Biochemist: How does a nanobody hold on to a site that mixes exposed strand backbone, greasy side chains and charges of both signs?

Structural biologist: That is the problem this flavin reductase family protein from Acetobacter tropicalis poses, since polar groups need partners once they leave water. Every structure and outcome here is computed, not measured.

Biochemist: These are the sequences, each numbered sequentially rather than by an antibody scheme.

Target: MTTLTSDAFRHAMSHFATGVAVVTARGEDGEQGATISALSSVSLDPLMLLICLNRKSSTCRAIEQSGRFGVSILRQSQGAVALHFAGPAKDKQFDDYCVRQEDGLFFVCDALVQIGVEVV

Starting nanobody: QVQLQESGGGLVAAGGSLRLSCAASGNLSSLNLVGWYRQAPGKERELVASITSRRYTRYADSVKGRFTISRDNAKNTVYLAMASLKPEDTAVYYCAASLYSIWLVNGDEQGLYQYWGQGTQVTVSS

Mutations always refer to the binder. What does Y56R in CDR2 do?

Structural biologist: The modelled interface deteriorates sharply, with no reliable pose. Tyr56 rests against target Arg68, so arginine probably sets one positive charge against another.

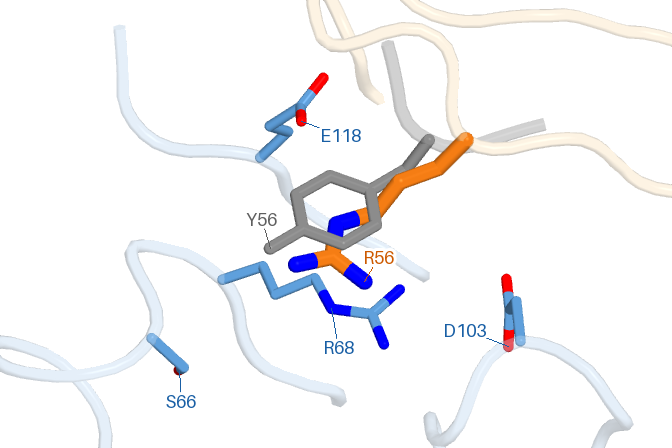
Y56R near target Arg68 and Asp103, with the old side chain gray, the new one orange and target residues blue. Here and below, any dashes link polar atoms that lie close in one sampled model; the text counts only contacts that most of the models share.

Biochemist: And R58D, also in CDR2?

Structural biologist: The predicted effect is strongly negative. Arg58 only brushes target Asp103, yet the variant has no dependable placement. Repulsion between the aspartates is a plausible cause.

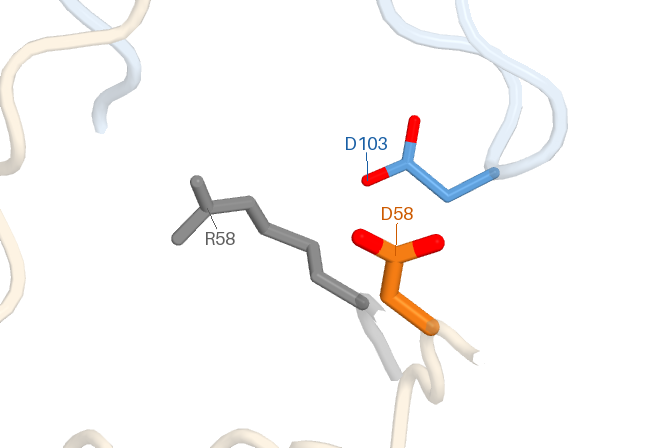
R58D beside target Asp103.

Biochemist: What about S101Y in CDR3?

Structural biologist: Again the modelled interface deteriorates badly, and the pose is uncertain. Ser101 hydrogen-bonds to the backbone of target Glu118 through both main chain and side chain. An aromatic ring may not fit so close to the strand.

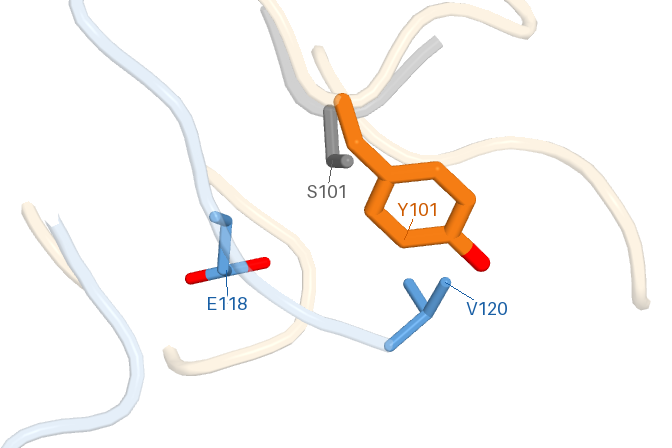
S101Y near target Glu118 and Val120.

Biochemist: How does Y56L fare?

Structural biologist: The modelled interface improves, making this the parent sequence. Leucine keeps the contact with target Arg68 and adds target Asp103, while the backbone of binder Arg54 gains a hydrogen bond to Arg68. A smaller, neutral side chain may let CDR2 settle closer.

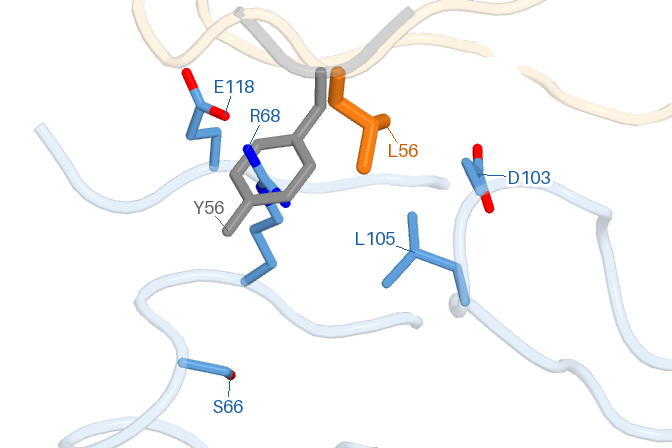
Y56L among target Arg68, Asp103 and Leu105.

Biochemist: Suppose T52K and L56P come together in CDR2.

Structural biologist: The predicted effect is heavily negative, leaving no trustworthy pose. Lysine removes the threonine hydroxyl that bonds to target Glu118, and proline restricts the backbone beside target Arg68. Either could be responsible.

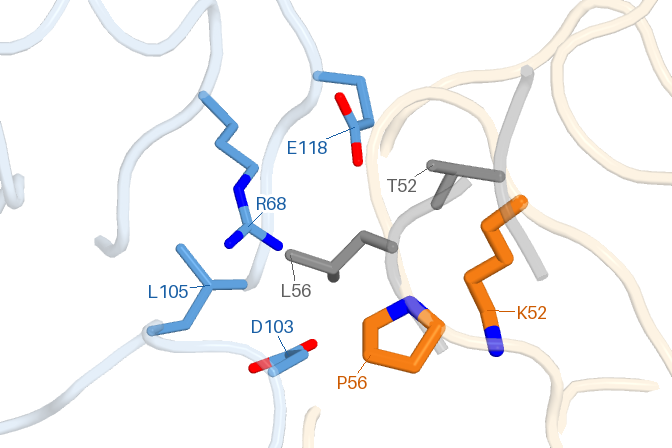
T52K and L56P near target Arg68, Asp103 and Glu118.

Biochemist: What happens with G107K in CDR3?

Structural biologist: Its predicted effect is positive, and it joins the parent sequence. Glycine makes no steady contact, whereas lysine lies against target Val113, probably using its hydrocarbon stem. Binder Arg54 also trades a hydrogen bond to the backbone of target Val119 for one to that of Ser66, moving near target Arg68.

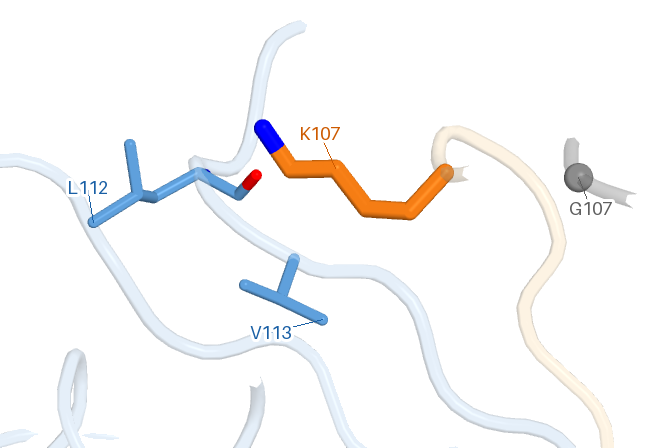
G107K beside target Leu112 and Val113.

Biochemist: And R54D in CDR2 with Q114I in CDR3?

Structural biologist: The modelled interface deteriorates severely, without a credible pose. Aspartate cannot replace arginine's donation to the backbone of target Ser66, and it brings negative charge toward target Glu118. Binder Gln114, which touches target Thr5, changes too, so the blame cannot be assigned.

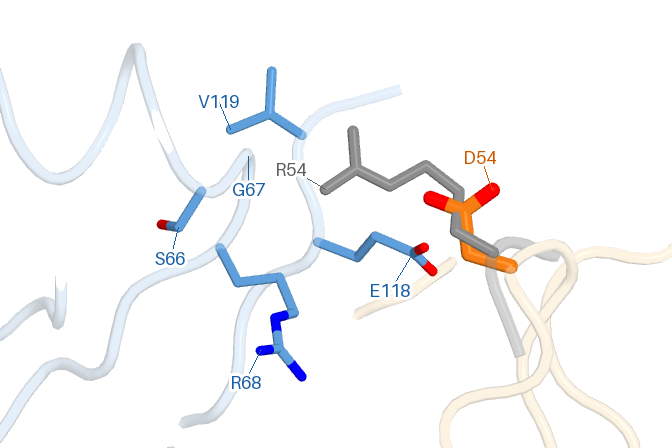
R54D near target Ser66, Arg68 and Glu118.

Biochemist: What about K107R with Y113L, both in CDR3?

Structural biologist: The modelled interface is essentially unchanged, so the parent sequence stays. Arg107 keeps the contact with target Val113 and bonds to the backbone of target Leu112, while either residue at binder position 113 only grazes target Thr5. Elsewhere, binder Ser53 loses its side-chain bond to target Glu118, and binder Arg54 switches from target Ser66 back to Val119. Gains and losses may cancel.

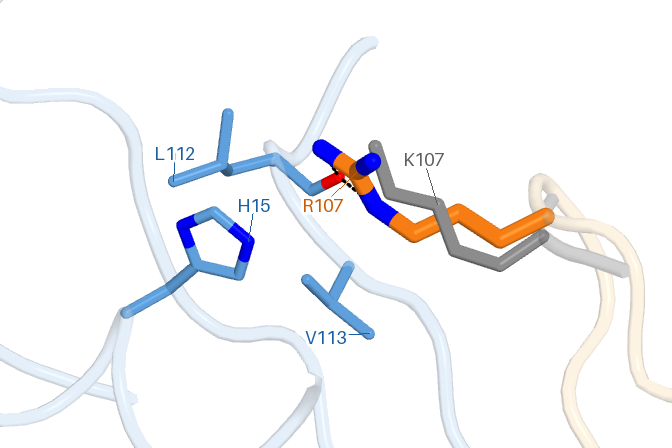
K107R near target His15, Leu112 and Val113.

Biochemist: How about S101A with L104I, in the same loop?

Structural biologist: The modelled interface improves, and both carry forward. Ala101 keeps the main-chain pairing with target Glu118, so the serine hydroxyl appears dispensable. Ile104 touches target Ala12 and Ile115 more lightly than leucine does, and brushes target Val113 and Gln114. Some contacts elsewhere disappear, so the contacts don't explain the gain, and neither mutation can claim it alone.

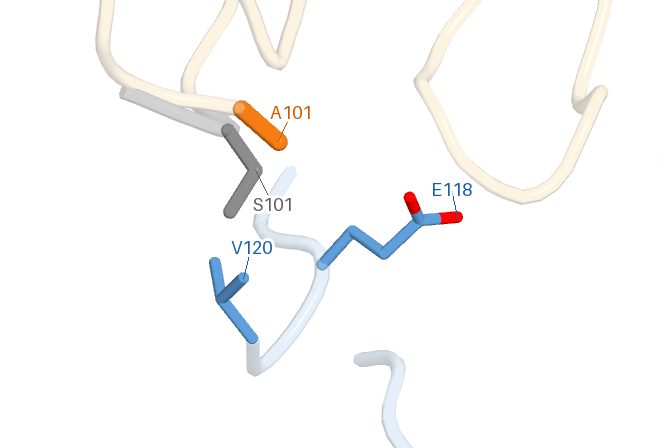
S101A beside target Glu118 and Val120.

Biochemist: What does W103I do in CDR3?

Structural biologist: The predicted effect is strongly negative, and no convincing pose emerges. Trp103 spreads over target Leu105, Gly116, Val117 and Glu118, pairing its backbone with Gly116. Glycine leaves space that a broad ring can fill and isoleucine probably cannot.

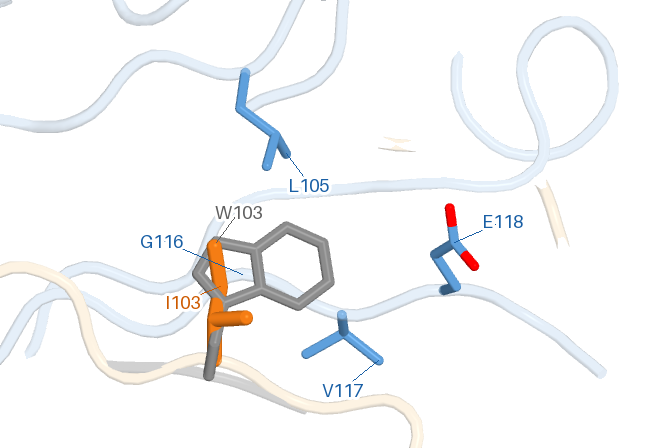
W103I against target Leu105, Gly116, Val117 and Glu118.

Biochemist: And N32R in CDR1 with Y100V in CDR3?

Structural biologist: Together they have a positive predicted effect and enter the parent sequence. Arg32 touches target Val120, as asparagine does. Val100 keeps a nonpolar contact with target Leu47 but gives up tyrosine's bond to that residue's backbone and its contact with target Pro46. These contacts show neither why the pair helps nor which mutation matters.

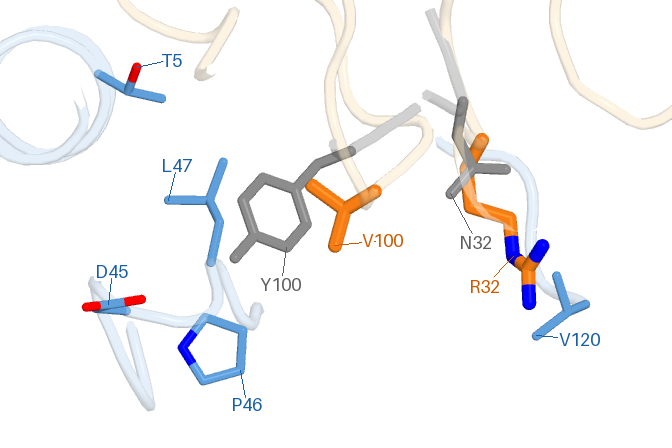
N32R and Y100V near target Pro46, Leu47 and Val120.

Biochemist: What does R54Y do alone?

Structural biologist: The modelled interface deteriorates. In the parent sequence, the Arg54 side chain bonds to the backbone of target Ser66 and Gly67. Tyrosine loses those bonds, though it keeps the main-chain bonds to target Arg68 and Glu118 and reaches target Val120. Arginine's donors seem worth the cost of sitting near Arg68.

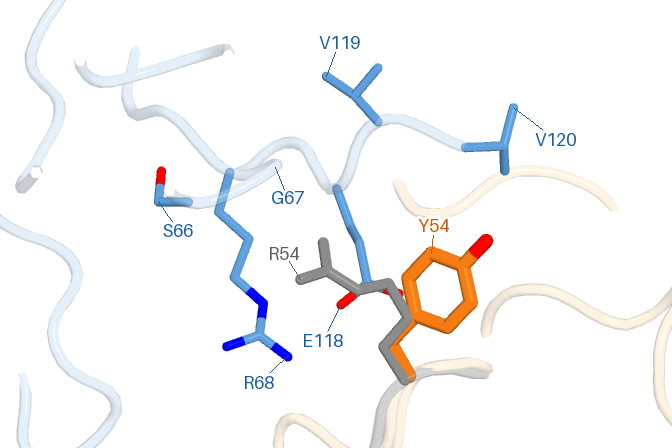
R54Y near target Ser66, Gly67, Glu118 and Val120.

Biochemist: And R54Y combined with A101L?

Structural biologist: Here the predicted effect is very negative, with no dependable pose. Since R54Y alone keeps its pose, leucine likely causes the extra damage. Like tyrosine at 101, it may crowd the backbone pairing with target Glu118.

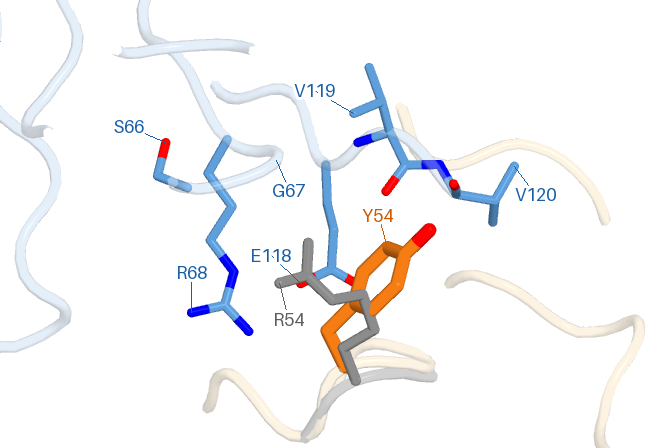
R54Y, with the variant laid onto the earlier design's pose, near target Ser66, Gly67 and Glu118.

Biochemist: What about R54D with L112M in CDR3?

Structural biologist: The modelled interface deteriorates greatly. Asp54 loses the bonds to target Ser66, Gly67 and Arg68, and sits near the like-charged target Glu118. Met112 keeps leucine's contact with target Phe9 but not Ala8. I suspect the aspartate, though this round doesn't isolate it.

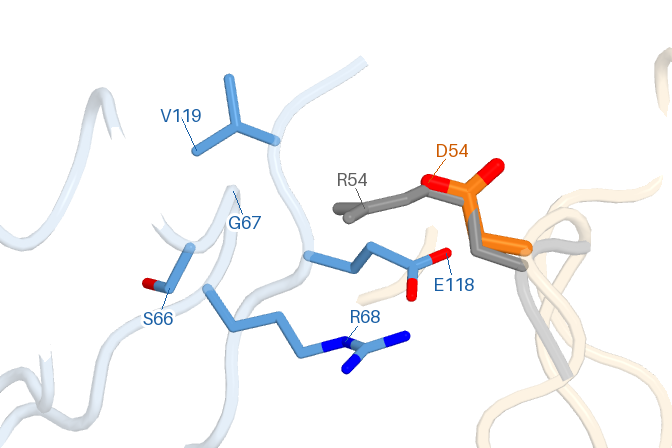
R54D near target Ser66, Gly67, Arg68 and Glu118.

Biochemist: How does R54I compare with the parent sequence?

Structural biologist: Its predicted effect is sharply negative. Isoleucine still touches target Glu118, but the position's hydrogen bonds all vanish, and binder Trp103 loses its contact with Glu118. Beyond lacking side-chain donors, a beta-branched residue may disturb the backbone geometry that tyrosine preserves.

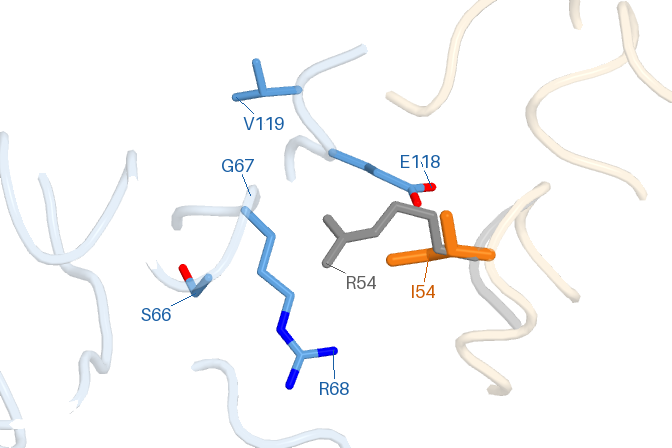
R54I near target Ser66, Gly67, Arg68 and Glu118.

Biochemist: And N106Q in CDR3?

Structural biologist: The modelled interface deteriorates by a wide margin. Asn106 bonds to the backbone of target Ala111, Leu112 and Gln114, but glutamine keeps only the bond to Gln114. Its extra methylene probably misplaces the amide. Binder Arg54 also loses target Ser66 and Gly67, and new contacts elsewhere don't compensate.

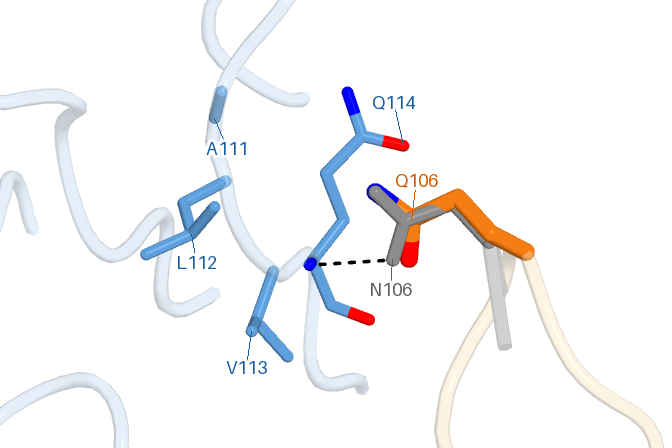
N106Q beside target Ala111, Leu112, Val113 and Gln114.

Biochemist: Which design comes out best overall?

Structural biologist: The one carrying N32R, Y56L, Y100V, S101A, L104I and G107K. Its modelled interface is confidently placed and greatly improved over the start.

Final nanobody: QVQLQESGGGLVAAGGSLRLSCAASGNLSSLRLVGWYRQAPGKERELVASITSRRLTRYADSVKGRFTISRDNAKNTVYLAMASLKPEDTAVYYCAASLVAIWIVNKDEQGLYQYWGQGTQVTVSS

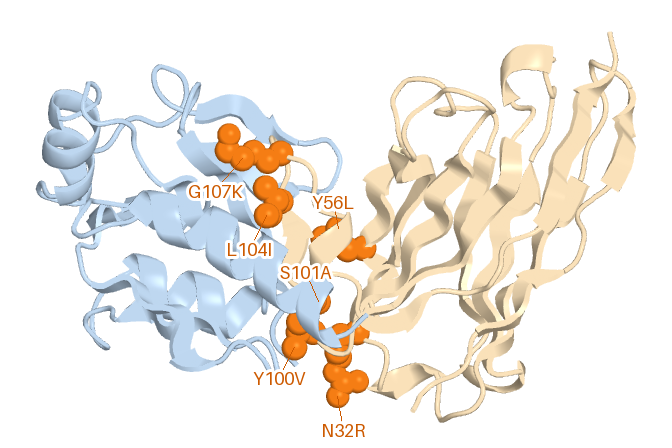
The final complex, with the target pale blue, the binder pale orange and side chains that differ from the start as orange spheres.

Biochemist: So what does this target want from a binder?

Structural biologist: The predictions favor a CDR3 that pairs along the target strand, with binder positions 101, 103 and 105 bonding to the backbone of target Glu118, Gly116 and Gln114. That calls for a small residue at 101, tryptophan's broad ring at 103 and asparagine's short amide at 106. A long side chain at 107 suits target Val113, and the binder's Val100, Ile102 and Leu112 cover nonpolar patches.

In CDR2, the models favor arginine at 54 to reach the target backbone and a compact, neutral leucine at 56. Binder Thr52 bonds to target Glu118, and framework Lys64 forms a salt bridge with target Glu102, though neither is tested alone. The predictions argue against bulk at 101, arginine at 56, aspartate at 58, and replacing the binder's Arg54, Trp103 or Asn106, even with something as close as glutamine for asparagine.